The target is an alphaproteobacterial protein annotated as Alkaline proteinase inhibitor/Outer membrane lipoprotein Omp19 domain-containing protein.

Target sequence: MFADVGAAHAQNYAWRTDVLPSLEGTWVKRGQDCTKDTSLIMIFSAGGYRWRKAPTDWGYARGKYSWQQGATSTAFRLQRFNVESGADFLFTVVGDEMRKFTYASGRLVRFERCPD

Starting nanobody, numbered sequentially along the chain: QVQLVESGGGVVQTGDSLMLSCTVSGHSISNYDVGWFRQTPRKQREFVAAINDEGTSTIYGNSVKGRFTVSRDNAKNMVYLRMNSLKPEDTAVYFCAVDSDGDKPRRPPREYDYWGQGTQVTVSS

The two are predicted to dock like this:
Amino acid sequence: MFADVGAAHAQNYAWRTDVLPSLEGTWVKRGQDCTKDTSLIMIFSAGGYRWRKAPTDWGYARGKYSWQQGATSTAFRLQRFNVESGADFLFTVVGDEMRKFTYASGRLVRFERCPD
Amino acid sequence: QVQLVESGGGVVQTGDSLMLSCTVSGHSISNYDVGWFRQTPRKQREFVAAINDEGTSTIYGNSVKGRFTVSRDNAKNMVYLRMNSLKPEDTAVYFCAVDSDGDKPRRPPREYDYWGQGTQVTVSS
Repeated sequence: MFADVGAAHAQNYAWRTDVLPSLEGTWVKRGQDCTKDTSLIMIFSAGGYRWRKAPTDWGYARGKYSWQQGATSTAFRLQRFNVESGADFLFTVVGDEMRKFTYASGRLVRFERCPD
Repeated sequence: QVQLVESGGGVVQTGDSLMLSCTVSGHSISNYDVGWFRQTPRKQREFVAAINDEGTSTIYGNSVKGRFTVSRDNAKNMVYLRMNSLKPEDTAVYFCAVDSDGDKPRRPPREYDYWGQGTQVTVSS
């Protein structure tokens, strides 16, 4: 089965505030521990995501998602970017793994779902 | 609180080499992209070098490219700046700064999350 590599640069879906359901929740960088305050955590919700900058300091990235019903991936556009032609990240969920792809650098980082 | 500490500064002669170190207390440096900057009293901070969190990508300022090397050892919680072929023009306070966003190593100084207090490097002619 062919994967749709690189197709998310020009989204033809509406940009929306609601998060892709499979992406919603708390994620830790692969190999790190969800219970440690030194771990890189990302938390996705409507309107954007938070990430742990430091043990007691969190960042917030306001933006919008682009996905359709049944999708396992979503583009994300940061509010601070001029994104008339594309997205900043592609988030892909496969079970309990999430992959963050950064379009500007081609960088891929893997995360694991944290327990509720 | 996150605190960055630079070390290894000093007074050296033109042509000498020096290695600066940067570490972070209370957190792991492995979650950050790291930038090195330098400043003299009358100038804005100048970008020197940057390295991504995994050490797989580096960028250098034009005035130091070919002479300086940035590296990291995440197991030791350290980032290094090796400065070769030093010139009087390299005299400055050197700062490390960290960026938790991780998407671009060439951020302007105001967009880095945490900064060290700096270490002086003085190169005599």

Every structure and outcome here comes from a computed model of the interface, and none has been measured at the bench.

Step 1. Does the Asp53Tyr + Arg107Gln variant lose predicted affinity for the target?

Prediction: Yes, a great deal, and no reliable pose emerges. The binder's Asp53, in CDR2, forms salt bridges with target Lys29 and Arg107, which neutral tyrosine cannot replace. The binder's own Arg107, in CDR3, has no stable contact, so position 53 is the likelier cause. The starting design remains the parent sequence.

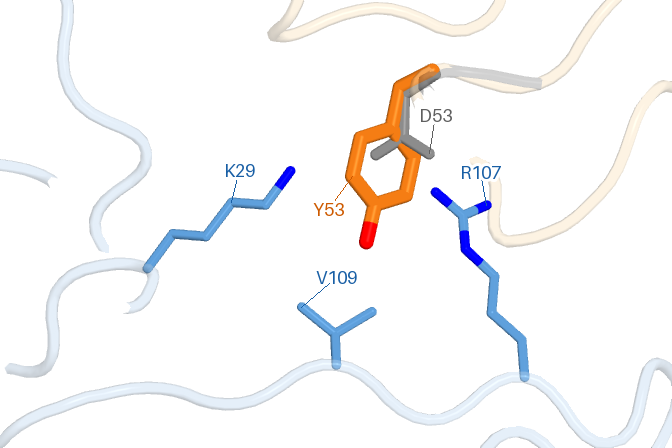
Asp53Tyr overlaid on the parent's pose near target Lys29, Arg107 and Val109, with the old side chain gray, the new one orange and target residues blue. These views use one predicted model apiece and draw its polar contacts as dashes; a bond that most other predictions lack is treated as absent in the text.

Step 2. Verdict on Asn31Gly + Tyr114Phe?

Prediction: Strongly detrimental, with no dependable placement. In CDR1, Asn31 hydrogen-bonds to target Gln32 and the backbone of Thr38. In CDR3, Tyr114 rests against target Lys53 and Ala54 and hydrogen-bonds to Asp57. Glycine removes the amide and phenylalanine the hydroxyl, so either loss could be responsible.

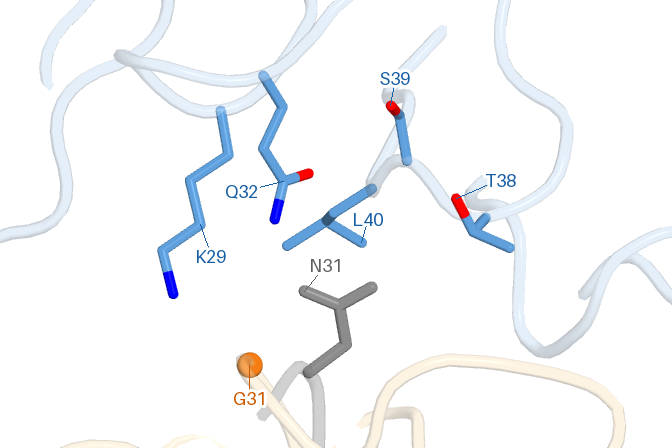
Asn31Gly overlaid on the parent's pose near target Gln32 and Thr38.

Step 3. Determine whether Asp53Ser + Gly102Arg retains, exceeds or falls short of the parent's predicted binding.

Prediction: It falls far short, and its pose is uncertain. Serine lacks the charge that pairs binder Asp53 with target Lys29 and Arg107. Gly102, in CDR3, makes a backbone hydrogen bond to that same arginine, and a positive side chain here may be repelled.

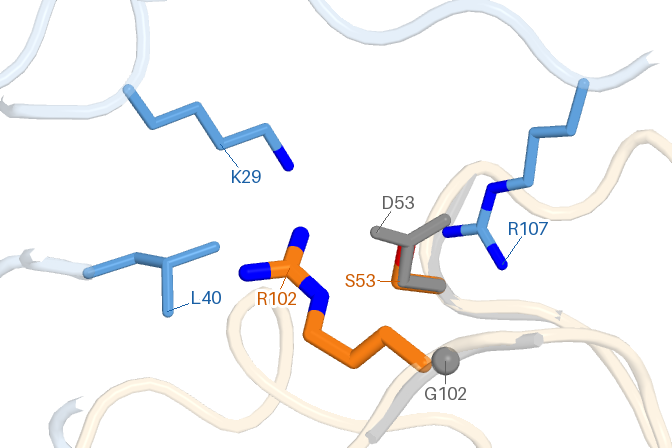
Gly102Arg and Asp53Ser overlaid on the parent's pose near target Lys29, Leu40 and Arg107.

Step 4. Does Tyr32Val cost the binder predicted affinity?

Prediction: Yes, heavily, and the complex is no longer modelled convincingly. Tyr32, in CDR1, lies against target Lys53 and hydrogen-bonds to its backbone. This lone mutation shows that the position matters, probably because valine has neither the reach of the ring nor its hydroxyl.

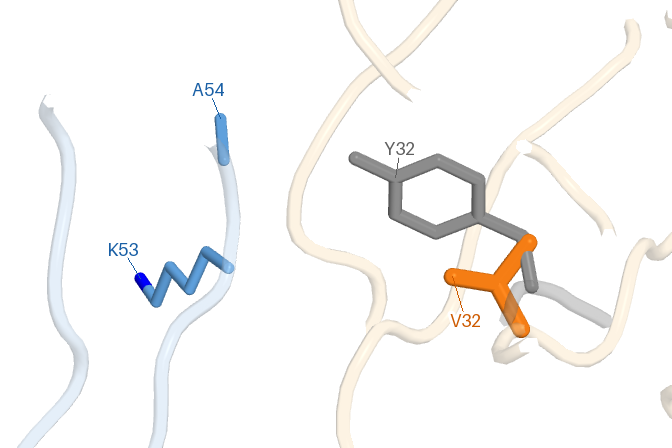
Tyr32Val beside target Lys53 and Ala54.

Step 5. What is the verdict on Ser30Glu + Tyr32Glu + Ser100Gly?

Prediction: Severely detrimental, leaving no trustworthy pose. Ser30, in CDR1, only grazes target Lys29, while Ser100, in CDR3, hydrogen-bonds to target Trp51 and touches Lys53. Glutamates might seem suited to these lysines, but the variant gives up both the Ser100 hydroxyl and the Tyr32 ring. Step 4 suggests that losing the tyrosine could be enough.

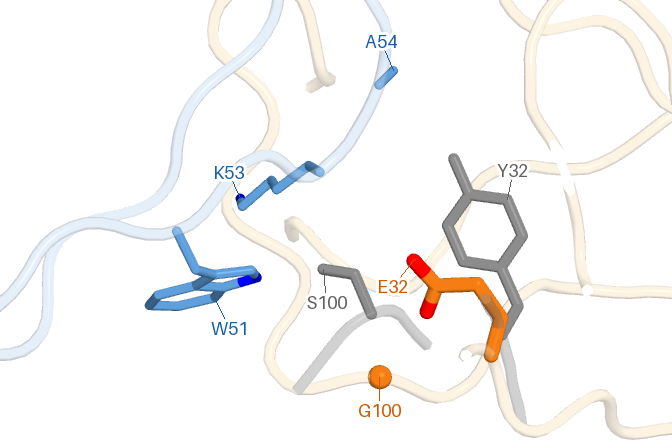
Ser100Gly and Tyr32Glu overlaid on the parent's pose near target Trp51, Lys53 and Ala54.

Step 6. Does Asp113Trp + Tyr114Phe match, exceed or trail the parent in predicted binding?

Prediction: It trails badly and cannot be positioned reliably. Asp113, in CDR3, forms a salt bridge with target Lys53, and tryptophan replaces that charge with bulk. Phenylalanine again lacks the hydroxyl for target Asp57, although the harm cannot be assigned to either mutation alone.

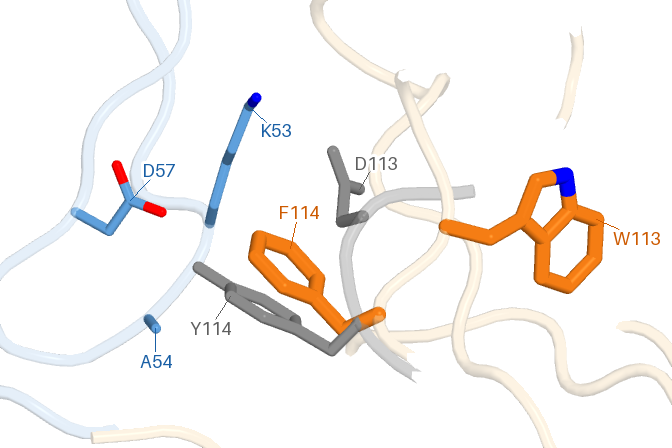
Tyr114Phe and Asp113Trp overlaid on the parent's pose near target Lys53, Ala54 and Asp57.

Step 7. Does the Gly26Tyr + Asp33Glu + Arg107Lys variant lose predicted affinity?

Prediction: No, it gains affinity and becomes the parent sequence. In CDR1, Glu33 keeps the salt bridge that aspartate made with target Arg107, and its longer chain also leans against that residue. Gly26 had brushed target Thr38 and Pro55, but neither Tyr26 nor the binder's Lys107 holds a lasting contact.

In CDR3, Asp101 and Gly102 gain backbone hydrogen bonds to target Lys100 and Thr102 respectively, and Asp103 gains a salt bridge with target Arg80. The loop may be better seated, but no single mutation can take the credit.

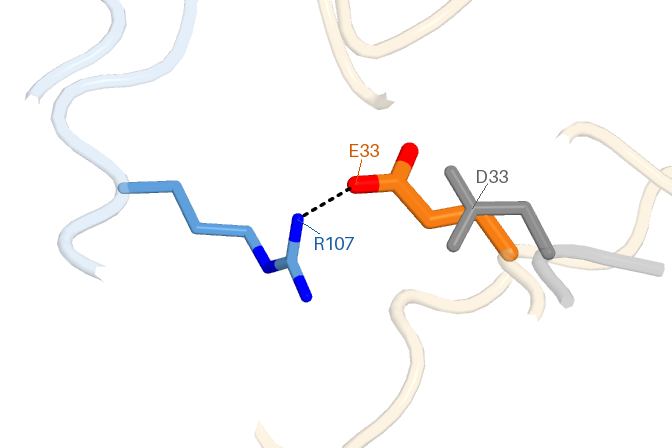
Asp33Glu beside target Arg107.

Step 8. Verdict on Ser100Ile + Gly102Thr + Glu111His?

Prediction: Highly detrimental, with the binding mode left unresolved. All three lie in CDR3. Isoleucine cannot reproduce Ser100's hydrogen bond to target Trp51, and a branched residue replacing Gly102 may disturb its backbone bond to target Thr102. Glu111 only skims target Ser85, making it a weaker suspect.

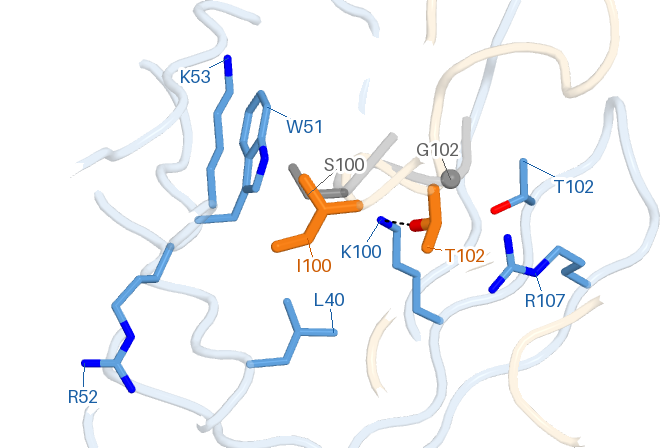
Ser100Ile and Gly102Thr among target Trp51, Lys53, Thr102 and Arg107.

Step 9. Determine how Tyr32Ser + Asp53Gly compares with the parent in predicted binding.

Prediction: It falls well short, without a credible pose. Serine is probably too short to reach the backbone of target Lys53 as Tyr32 does, and glycine offers no charge to target Lys29 and Arg107. Both losses echo earlier steps.

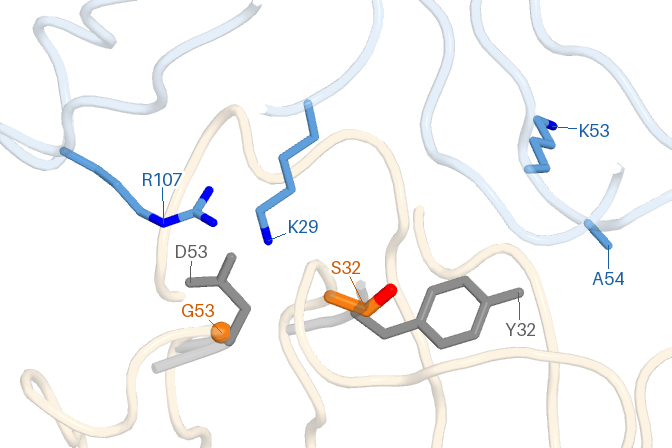
Tyr32Ser and Asp53Gly overlaid on the parent's pose near target Lys29, Lys53 and Arg107.

Step 10. Is predicted affinity lost with Glu33Asp + Gly102Leu?

Prediction: No, it rises, and this variant is the new parent. Position 33 returns to aspartate, keeping the salt bridge with target Arg107 but giving up the extra packing. Where glycine offered a backbone bond to target Thr102, Leu102 nestles against target Lys29, Leu40 and Val109.

The binder's Asp103 now touches target Thr102 and makes a backbone hydrogen bond to Ser105, while binder Pro105 loses its packing against target Ala104 and Ser105. Covering nonpolar surface with leucine is a plausible source of the gain, though the two mutations are not separated.

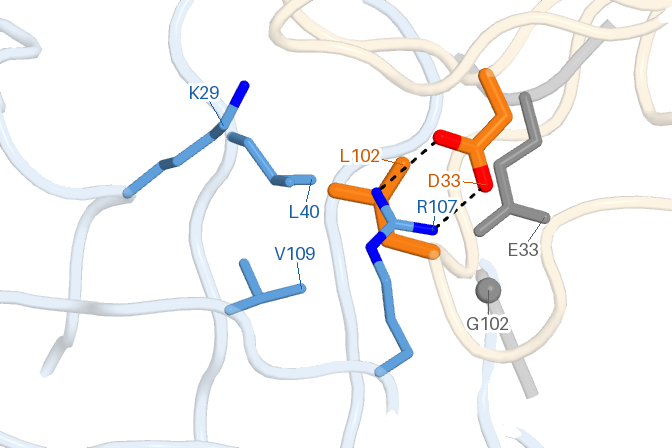
Gly102Leu and Glu33Asp with target Lys29, Leu40, Arg107 and Val109.

Step 11. What is the verdict on Glu54Arg + Ser100Thr?

Prediction: Very detrimental, and the model settles on no firm pose. Glu54, in CDR2, has no persistent contact, but arginine adds positive charge next to binder Asp53, whose partners are basic. Threonine keeps the Ser100 hydroxyl, yet its methyl group may crowd target Trp51 and Lys53. Either explanation could hold.

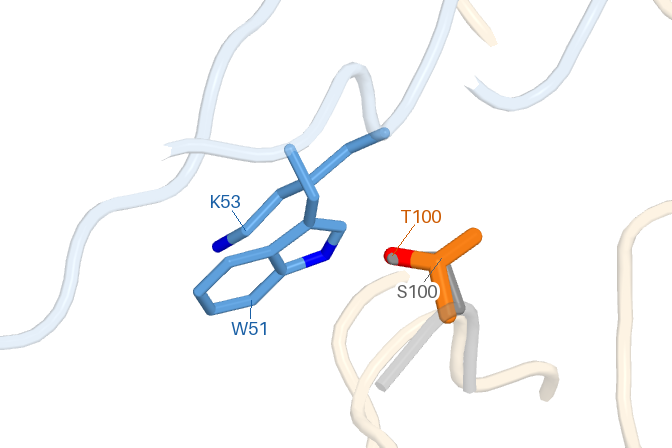
Ser100Thr overlaid on the parent's pose near target Trp51 and Lys53.

Step 12. Does Leu102Asp retain, exceed or fall short of the parent's predicted binding?

Prediction: It falls far short. The new contacts look attractive, since Asp102 forms salt bridges with target Lys100 and Arg107 and hydrogen-bonds to Thr102, and binder Tyr32 gains packing against target Lys53. However, leucine's contacts with target Lys29, Leu40 and Val109 vanish. Binder Asp101 also loses its backbone bond to target Lys100, and Asp103 lets go of target Thr102 and Ser105. The ion pairs apparently cannot repay the lost nonpolar contact and the disturbed loop.

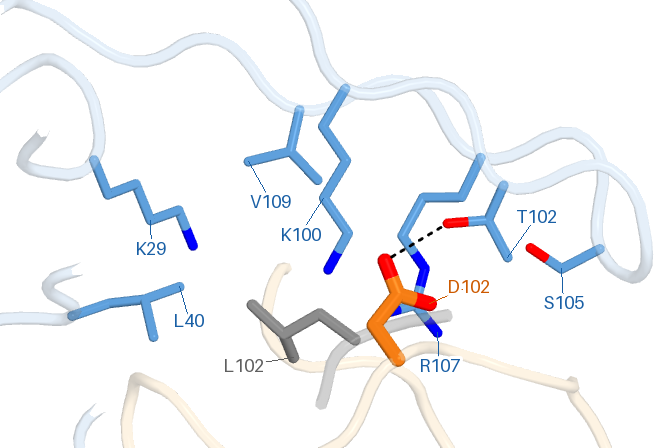
Leu102Asp among target Lys29, Leu40, Lys100, Thr102, Arg107 and Val109.

Step 13. Does Lys104Glu + Lys107Pro + Glu111Arg lower predicted affinity?

Prediction: Yes, sharply, and the placement becomes unreliable. In CDR3, Lys104 lightly brushes target Ser85, Ser105 and Arg107, and Lys107 has no regular partner. Glu111 hydrogen-bonds to target Ser85 but sits near the like-charged Glu84, so arginine could have helped. The contacts do not explain the result well, though proline or the charge reversals may reshape the loop.

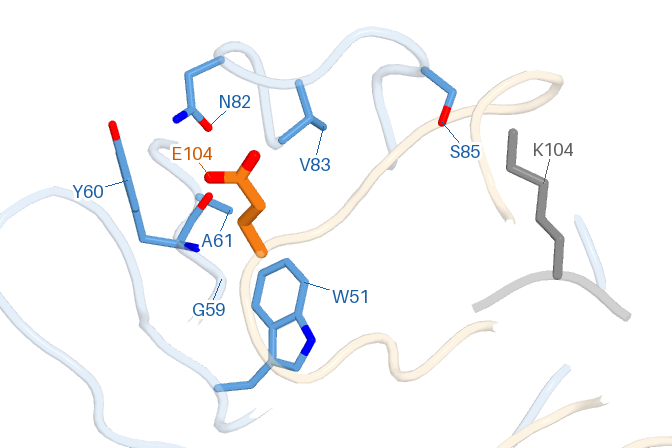
Lys104Glu overlaid on the parent's pose, with target residues including Trp51, Asn82 and Ser85.

Step 14. Verdict on Asp101Lys?

Prediction: Beneficial, and it is carried into the parent sequence. In CDR3, Lys101 preserves aspartate's contact with target Trp51 and its backbone hydrogen bond to target Lys100. The salt bridges with target Arg80 and Lys100 disappear, and binder Leu102 slips away from target Leu40. Lysine's long methylene chain may suit the tryptophan ring better, but the contacts alone do not account for the gain.

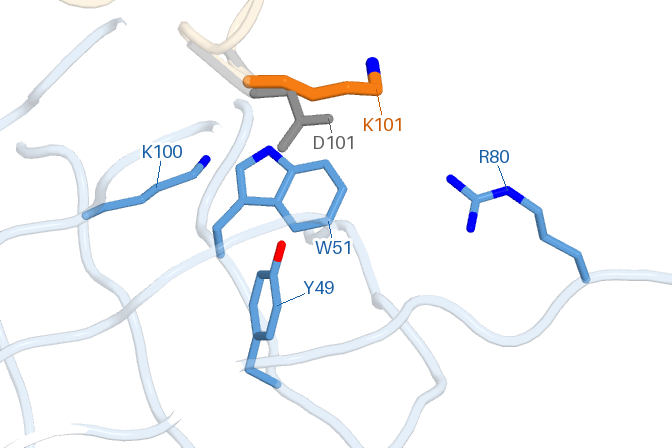
Asp101Lys near target Tyr49, Trp51, Arg80 and Lys100.

Step 15. Determine whether Asn52Asp retains, exceeds or falls short of the parent's predicted binding.

Prediction: It roughly retains it, and the parent is unchanged. This CDR2 residue makes only glancing contact with target Arg107 in either form, so the added charge yields no salt bridge. Binder Leu102 regains target Leu40 without a clear benefit.

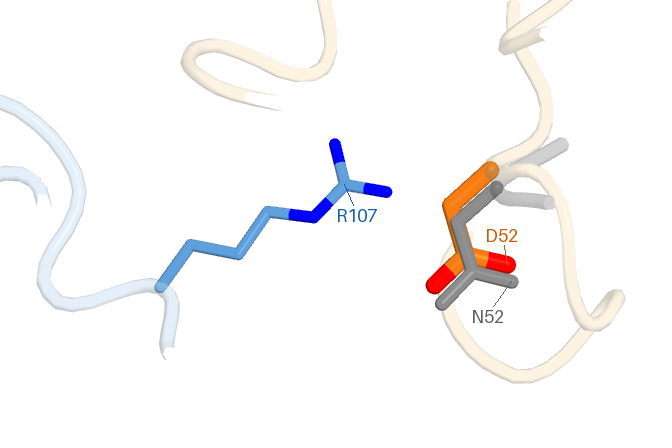
Asn52Asp near target Arg107.

Step 16. Does the Pro105Leu variant lose predicted affinity?

Prediction: No, affinity is about the same, and the parent keeps proline. Pro105, in CDR3, just grazes target Ser105, and leucine finds no consistent contact. The position seems to contribute little in this parent.

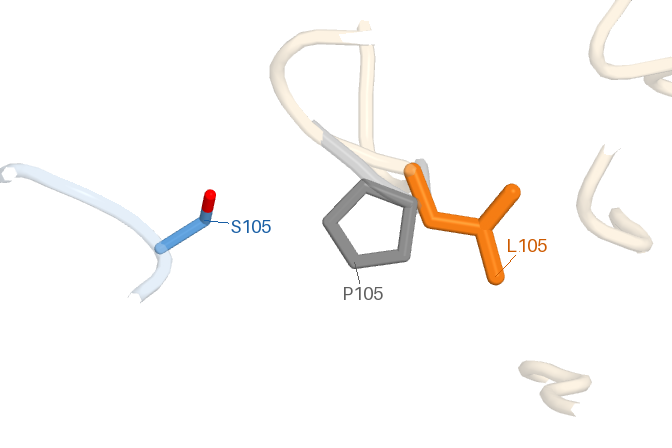
Pro105Leu near target Ser105.

Step 17. What is the verdict on Asp103Ser + Tyr114Asp?

Prediction: Deeply detrimental, with no well-defined complex. Asp103 sits against target Thr102 and makes a backbone bond to Ser105, which serine could in principle keep. Replacing Tyr114 removes the ring from target Lys53 and Ala54 and may bring a negative charge close to Asp57. That is the likelier problem, though it is not tested alone.

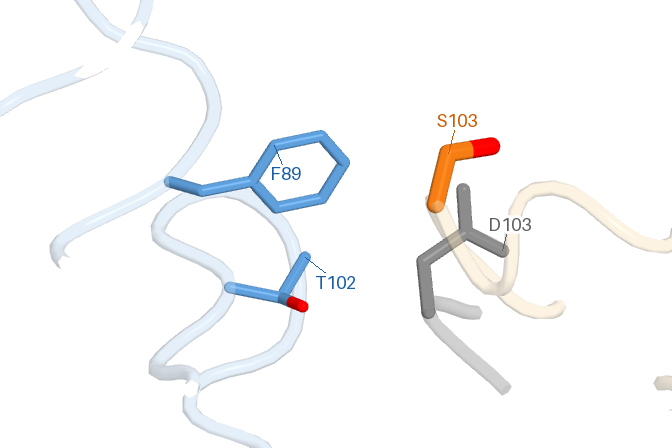
Asp103Ser near target Phe89 and Thr102.

Step 18. Does Asp33Leu + Asp103Gln match, exceed or trail the parent in predicted binding?

Prediction: It trails by a wide margin, and its orientation is uncertain. Leucine cannot form the salt bridge with target Arg107 that both aspartate and glutamate make at position 33. The longer, neutral Gln103 may also fit less well beside target Thr102.

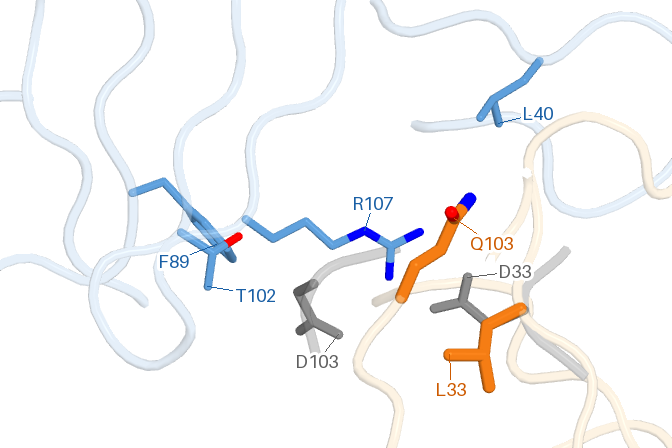
Asp103Gln and Asp33Leu overlaid on the parent's pose near target Phe89, Thr102 and Arg107.

The best design is the parent sequence from step 14, which carries Gly26Tyr + Asp101Lys + Gly102Leu + Arg107Lys relative to the start. It is predicted to bind far better than the starting nanobody, and its interface is modelled with confidence.

Final sequence: QVQLVESGGGVVQTGDSLMLSCTVSYHSISNYDVGWFRQTPRKQREFVAAINDEGTSTIYGNSVKGRFTVSRDNAKNMVYLRMNSLKPEDTAVYFCAVDSKLDKPRKPPREYDYWGQGTQVTVSS

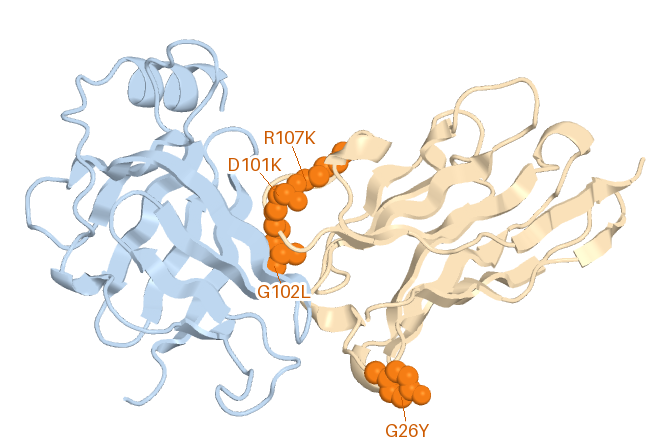
The whole final complex, with the target pale blue, the binder pale orange and the side chains that differ from the start as orange spheres.

The predictions favor a binder that surrounds target Lys53 with tyrosines at 32 and 114, an aspartate at 113 and a small serine at 100, which also hydrogen-bonds to target Trp51. They favor acids at binder positions 33 and 53 facing target Arg107, with Asp53 also reaching Lys29. Asn31 supplies hydrogen bonds to target Gln32 and Thr38, while Val2 and His27, never mutated, meet the surface around target Ala54. Of these positions, only 32 is tested alone, so the evidence for the others is less direct.

In CDR3, the predictions favor leucine at 102 against target Lys29 and Val109, lysine at 101 against target Trp51, and keeping Asp103 beside target Thr102. Binder positions 52 and 105 tolerate the changes tried. The moves to avoid are removing the tyrosines, neutralizing the established acids at 33, 53 and 113, and resizing Ser100. Adding acids wherever the target is basic is also a poor rule, since aspartate brings no predicted gain at 52 and, despite its salt bridges, does worse than lysine at 101 and leucine at 102.